Client: The target is a GNAT family N-acetyltransferase from the Terrabacteria group.

Target sequence: MELVVKPFGDLTPWELYELLRLRVDVFVVEQNCPYPELDGRDPEALHVFLREGDRVLACLRVLPPGTAFPEAALGRVVTRDRGRGLGRRILDAGIQAARERLGAEALTIEAQTYAKGFYEAAGFRQVSQEFLEDGIPHILMRLELGAVPHKEADLCGM

Starting minibinder: QTEEERIKDVAKLFEFIEEVLIAFKRRYVDAGVVSPKEAQEFFGVAFAAAGKALPEGKSLEEMKAALQKAVNKAEKIAEKRLKAKEANN

Backbone model:
Amino acid sequence: MELVVKPFGDLTPWELYELLRLRVDVFVVEQNCPYPELDGRDPEALHVFLREGDRVLACLRVLPPGTAFPEAALGRVVTRDRGRGLGRRILDAGIQAARERLGAEALTIEAQTYAKGFYEAAGFRQVSQEFLEDGIPHILMRLELGAVPHKEADLCGM
Amino acid sequence: QTEEERIKDVAKLFEFIEEVLIAFKRRYVDAGVVSPKEAQEFFGVAFAAAGKALPEGKSLEEMKAALQKAVNKAEKIAEKRLKAKEANN
């Protein structure tokens, strides 16, 4: 099983196809959500996914600081097989990618309230009152990551 | 045909897929004649048909047509069940 971390511009058409197939496939079966899965923000995101060969088994996206929130934002967390612990694995990988690749000092998520315990287990804490979005209860949750070491120091020559 | 243009075509293909899936869910899954898992299986075939067209250099419209052809087969099965359920009211 391979972990892949790529900004949108580095995805191949096949990788994008497989990511979107998983997200839409789960949307149809496991989500009773009437609003669009494709919101135009994928081009701005860092994409994090687990795959076996060409088949994507788990994915999420991380929006940079200053796009959806002042903090980096994590979303579109989906897995194909929940019995294998892939949800926690992809979440932990997304948190690490936000820290290491985006220099994020914090993550904010807009979570459906029912998923609160999943994110709390990873260290997120609720930071807003519950609110409705399209009739579905949501909360904002936040994870502090701290200051990130200077990235440019790692690119000292060839 | 740049890779960037192909990525935009993939995104547009999935916007179309989302529209088709929502309509199928409302008519057949919500009515209880197709389970969510069975709908996933039907659309797995449709995804494969559209995905095959991508490496063959097919246009966005050709990829949409390949998808719709597979969906039409699933709709024939689902529609027969819906009509049978209505006849047994």

Consultant: All structures and binding effects here are predictions, not measurements, and may be mistaken.

Client: Does P55K reduce the binder's affinity for the target?

Consultant: No, it raises predicted affinity greatly. On the binder's second helix, proline rests against target W14. Lysine keeps that contact and adds a salt bridge to target D54, which probably explains the gain. This variant becomes the incumbent, the design that later substitutions build on.

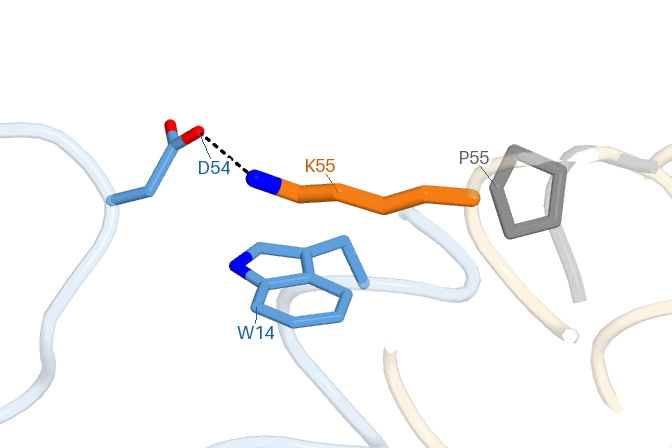
P55K beside target W14 and D54, with the old side chain gray, the new one orange and target residues blue. Throughout, dashed lines are the polar contacts of just the one model drawn; the text counts only contacts that most of the models share.

Client: Which direction does affinity move with A48D?

Consultant: Nowhere much, by the predictions. Alanine, on the second helix, only grazes target Y17, while aspartate forms a salt bridge with target R21. The cost of stripping water from the charges may cancel the benefit. The incumbent stays.

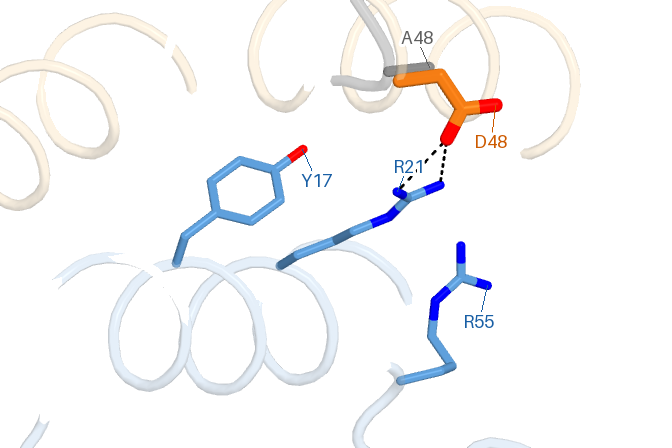
A48D with target Y17, R21 and R55.

Client: Does R6K/L54F outperform the incumbent?

Consultant: No, they are predicted to bind alike. Either basic residue at position 6, on the first helix, touches target P13. At 54, phenylalanine keeps leucine's contacts with target P13 and W14 but loses Y17, which binder L13 and G51 pick up. Neither substitution is kept.

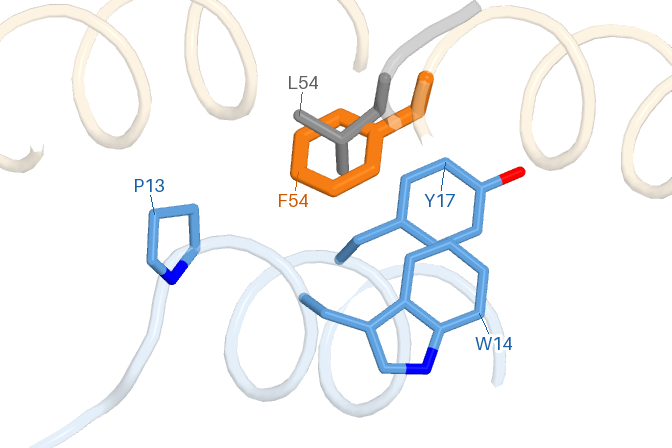
L54F with target P13, W14 and Y17.

Client: Does E18D/R26K reduce affinity?

Consultant: No, computed affinity is about unchanged. On the first helix, the shorter aspartate still hydrogen-bonds to the backbone of target E37 and L38, though it stops packing against L38. Lysine gives up arginine's faint contact with target P34. The incumbent stands.

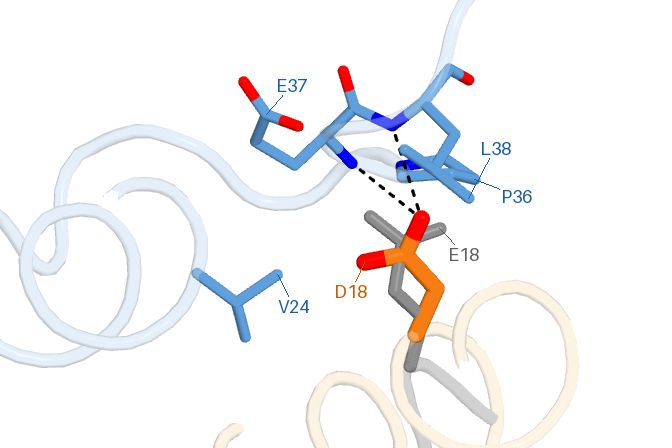
E18D with target V24, P36, E37 and L38.

Client: Which way does affinity go with F14R?

Consultant: Sharply downward, in the prediction. Phenylalanine, on the first helix, nestles among target Y17, L20, R21 and V24. Arginine retains only L20 and, despite a salt bridge to target D42, lands near the target's positive R23 and R76. Lost packing and repulsion probably both hurt, and it is dropped.

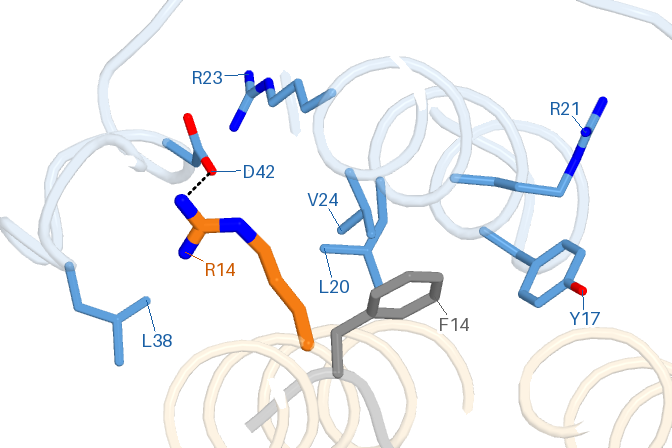
F14R with target Y17, L20, R21, R23, V24 and D42.

Client: Does F14Y bind better than the incumbent?

Consultant: No, it is predicted to bind far worse. Tyrosine keeps phenylalanine's neighbours and even adds a hydrogen bond to the backbone of target Y17, so the contacts alone don't explain the loss. Perhaps this largely nonpolar site cannot bury a hydroxyl without strain or a desolvation penalty. Phenylalanine stays.

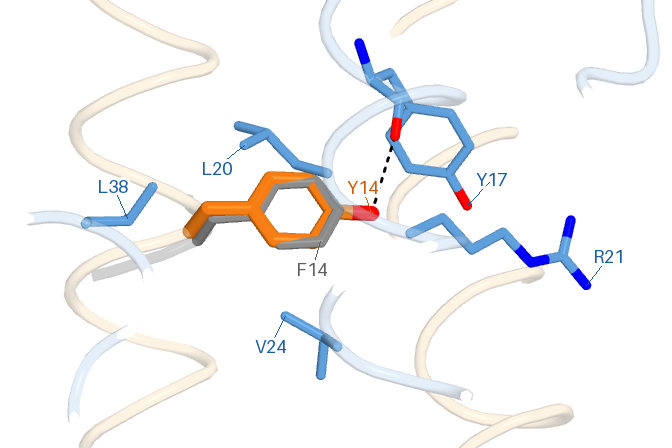
F14Y with target Y17, L20, R21 and V24.

Client: Does L21I lower affinity?

Consultant: No, it raises the modelled affinity. Leucine, on the first helix, meets target V28, while isoleucine reaches V29 too, and binder K25 also gains contact with V29. Branching nearer the backbone may fit this valine patch better. L21I joins the incumbent.

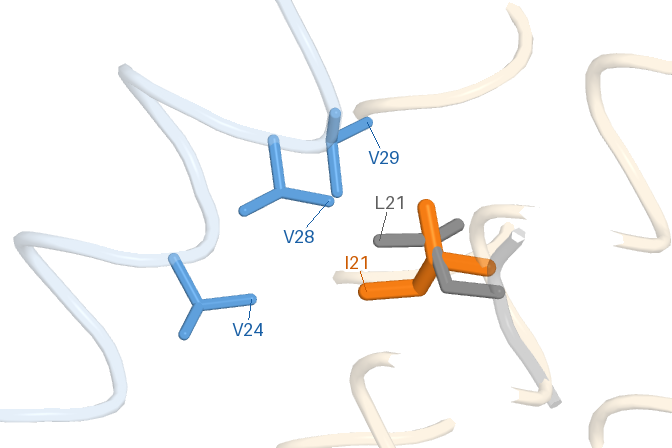
L21I with target V24, V28 and V29.

Client: Where does affinity move with A11L/K25M?

Consultant: Upward, as computed. Both sit on the first helix. Alanine 11 hardly reaches the target, whereas leucine lies against target F8 and L16. Methionine 25 trades lysine's hydrogen bonds to the target backbone for broader packing across target V28, V29 and N32. Added nonpolar contact plausibly helps, but this round cannot divide the credit. Both are carried forward.

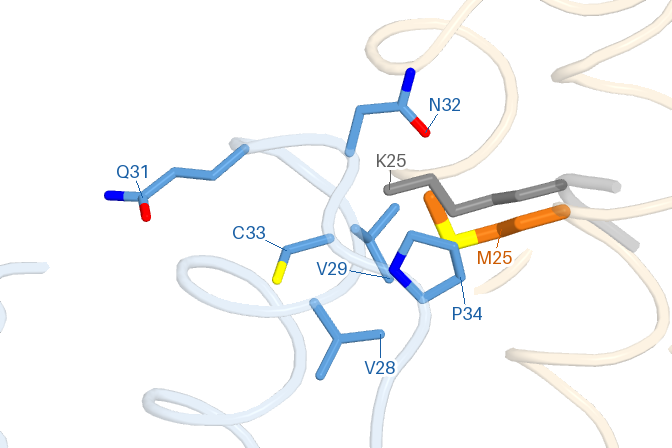
K25M with target V28, V29, Q31 and N32.

Client: Does E3L/M25Y outperform that new incumbent?

Consultant: No, it is expected to bind less well. Leucine 3, early in the first helix, touches target P13 as glutamate does. Tyrosine 25 keeps target N32 but leaves V28 and V29 for P34, and binder F14 and R26 lose contacts. Leaving the valines may be the cost, though neither substitution is tried alone. Both are dropped.

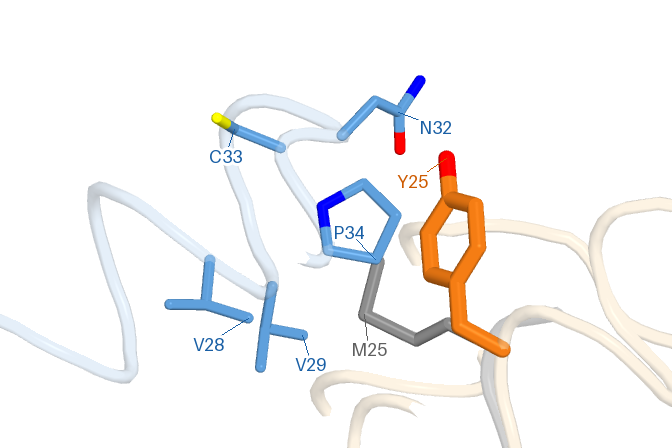
M25Y with target V28, V29, N32 and P34.

Client: Does I22F/R26K weaken binding?

Consultant: No, predicted binding holds about level. On the first helix, phenylalanine keeps isoleucine's contacts with target P34, Y35 and P36 and adds V28. Lysine loses arginine's hydrogen bond to the backbone of target P34 and now only brushes that residue. The incumbent remains.

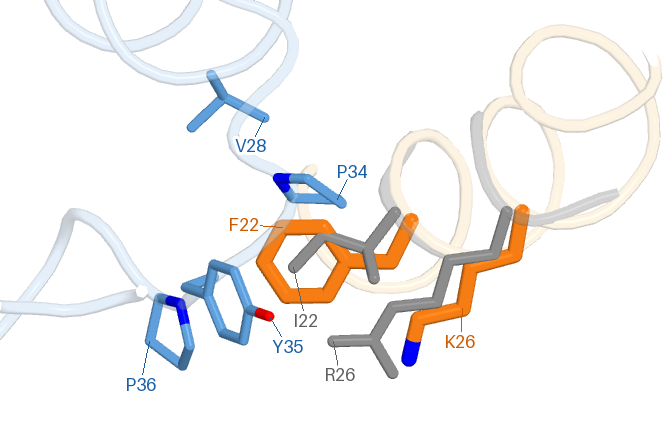
I22F/R26K with target V28, P34, Y35 and P36.

Client: Which direction does affinity move with I22F alone?

Consultant: It stays about where it is, in the prediction. The ring again adds target V28 to isoleucine's loop contacts, without evident benefit. That suggests R26K is not masking a gain in the previous round. Isoleucine stays.

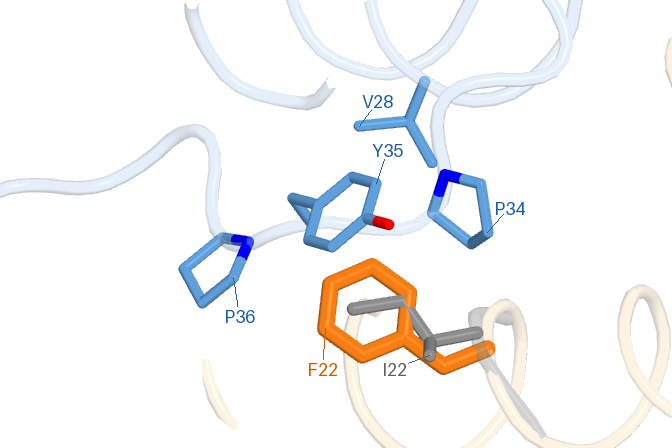
I22F with target V28, P34, Y35 and P36.

Client: Does I7K/V45A beat the incumbent?

Consultant: No, their computed binding is similar. Lysine 7, on the first helix, preserves isoleucine's packing with target F8, P13 and L16, presumably through its hydrocarbon stem. It also hydrogen-bonds to the backbone of target F8, G9 and L11, perhaps merely replacing water. Position 45, on the second helix, makes no lasting target contact either way. Neither is kept.

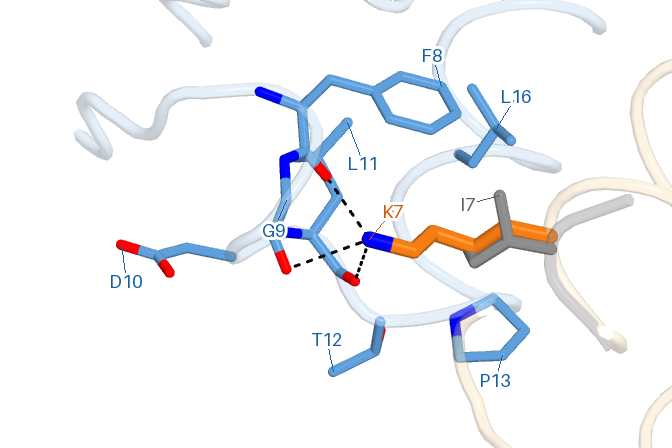
I7K with target F8, G9, L11, P13 and L16.

Client: Does E18Q reduce affinity?

Consultant: No, it leaves predicted affinity much as it is. Glutamine removes a negative charge near target E37 and keeps the hydrogen bonds to the backbone of target E37 and L38. Glutamate, aspartate and glutamine all make those bonds, so charge seems secondary here. Glutamate remains.

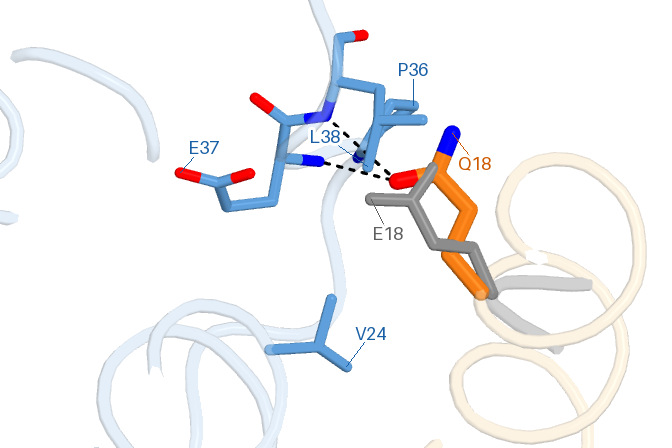
E18Q with target P36, E37 and L38.

Client: Which way does F47W move affinity?

Consultant: Neither way appreciably, as modelled. Phenylalanine, on the second helix, lies against target R21 and V24, with its backbone hydrogen-bonded to target Y17. Tryptophan keeps all this and adds a hydrogen bond to target D25, while contacts elsewhere are both gained and lost. The larger ring seems tolerated but is not adopted.

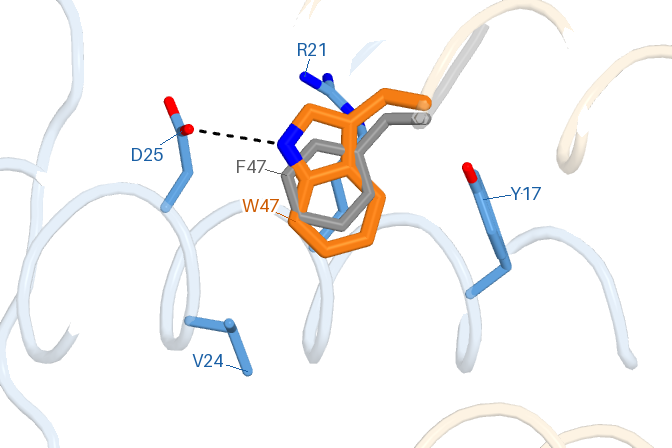
F47W with target Y17, R21, V24 and D25.

Client: Does R26F outperform the incumbent?

Consultant: No, they are expected to bind about equally. Phenylalanine still leans on target P34 but cannot make arginine's hydrogen bond to its backbone. As with lysine here, that bond looks dispensable. The incumbent is unchanged.

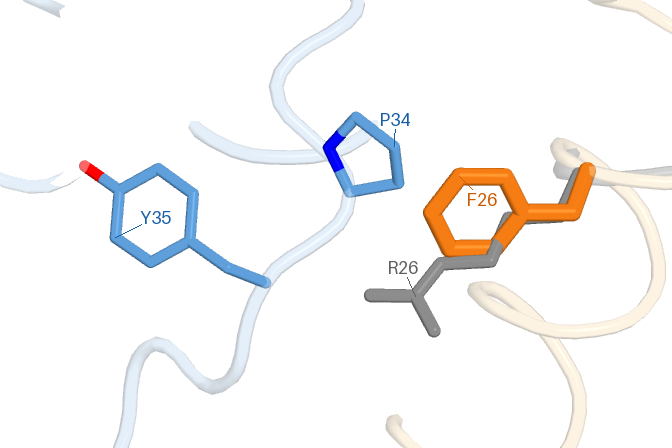
R26F with target P34 and Y35.

Client: Does A39W reduce affinity?

Consultant: Yes, predicted affinity falls. Alanine, on the second helix, only skims target V29. Tryptophan presses against it, but binder M25 loses that valine, binder R26 stops packing against target P34, and binder P36 loses target N32. The bulky ring may displace its neighbours, and it is not kept.

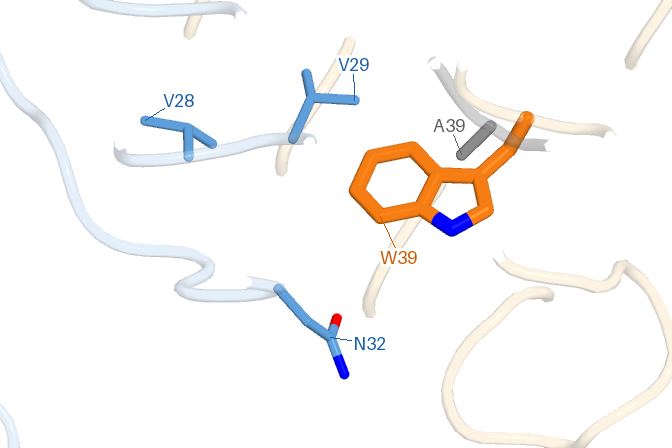
A39W with target V28, V29 and N32.

Client: Where does affinity go with E15R?

Consultant: Essentially nowhere, in the prediction. Glutamate, on the first helix, scarcely meets target L38, and arginine only brushes target L38 and G40. The position seems too peripheral for a charge reversal to matter. The incumbent holds.

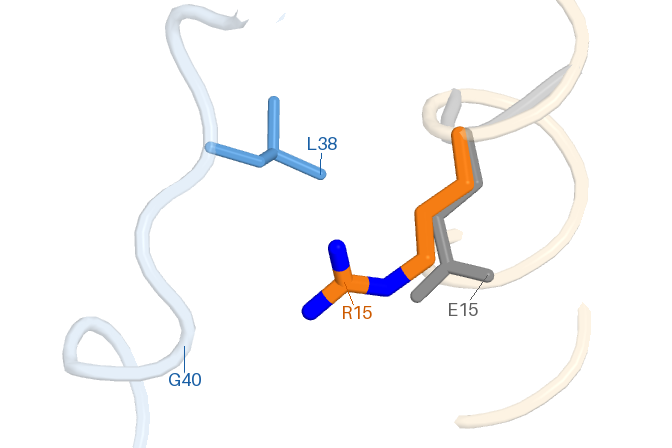
E15R with target L38 and G40.

Client: Does Q40K bind better than the incumbent?

Consultant: No, they are predicted to perform alike. Glutamine, on the second helix, hydrogen-bonds to target D25 and E30. Lysine makes salt bridges with the same acids but loses contact with target V29, apparently an even exchange. Glutamine stays.

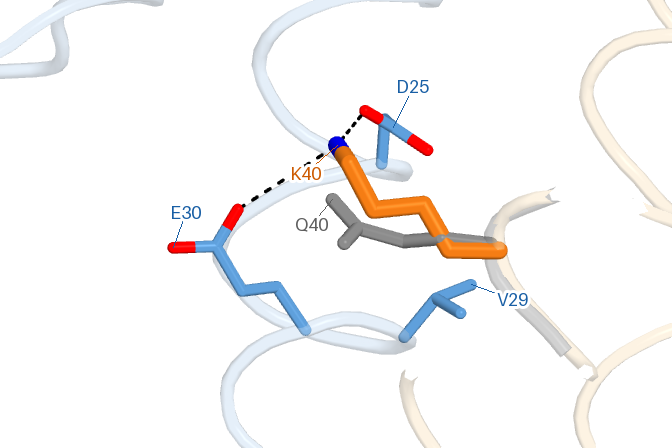
Q40K with target D25, V29 and E30.

Client: Which design is best overall?

Consultant: The incumbent carrying A11L/L21I/K25M/P55K, which is predicted to bind far better than the start.

Its sequence: QTEEERIKDVLKLFEFIEEVIIAFMRRYVDAGVVSPKEAQEFFGVAFAAAGKALKEGKSLEEMKAALQKAVNKAEKIAEKRLKAKEANN

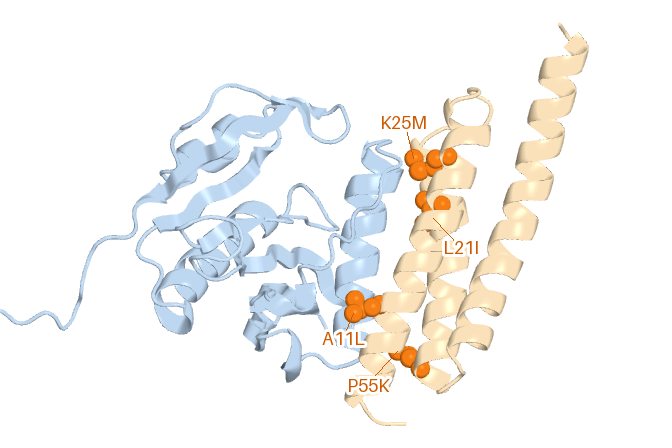
The whole final complex, with the target pale blue, the binder pale orange and side chains that differ from the start as orange spheres.

Client: What does this target want from a binder?

Consultant: The predictions favor a nonpolar core along the target's helix, with polar contacts around it. Binder position 14 looks especially demanding, with phenylalanine far ahead of arginine or tyrosine. Nearby, either phenylalanine or tryptophan at 47 covers target R21 and V24. Isoleucine is favored at 21 beside target V29, as is the pairing of leucine at 11, against target F8 and L16, with methionine at 25, across target V28 and V29. Lysine at 55 suits target W14 and D54.

Binder positions 18 and 40 accept the polar alternatives tried, which keep their partners, and 7, 15, 22 and 26 also tolerate change. The predictions argue against polar groups at 14, tryptophan at 39 and, less certainly, tyrosine at 25. An extra salt bridge or hydrogen bond is no guarantee of a gain, so they favor adding contacts where the existing packing can be preserved.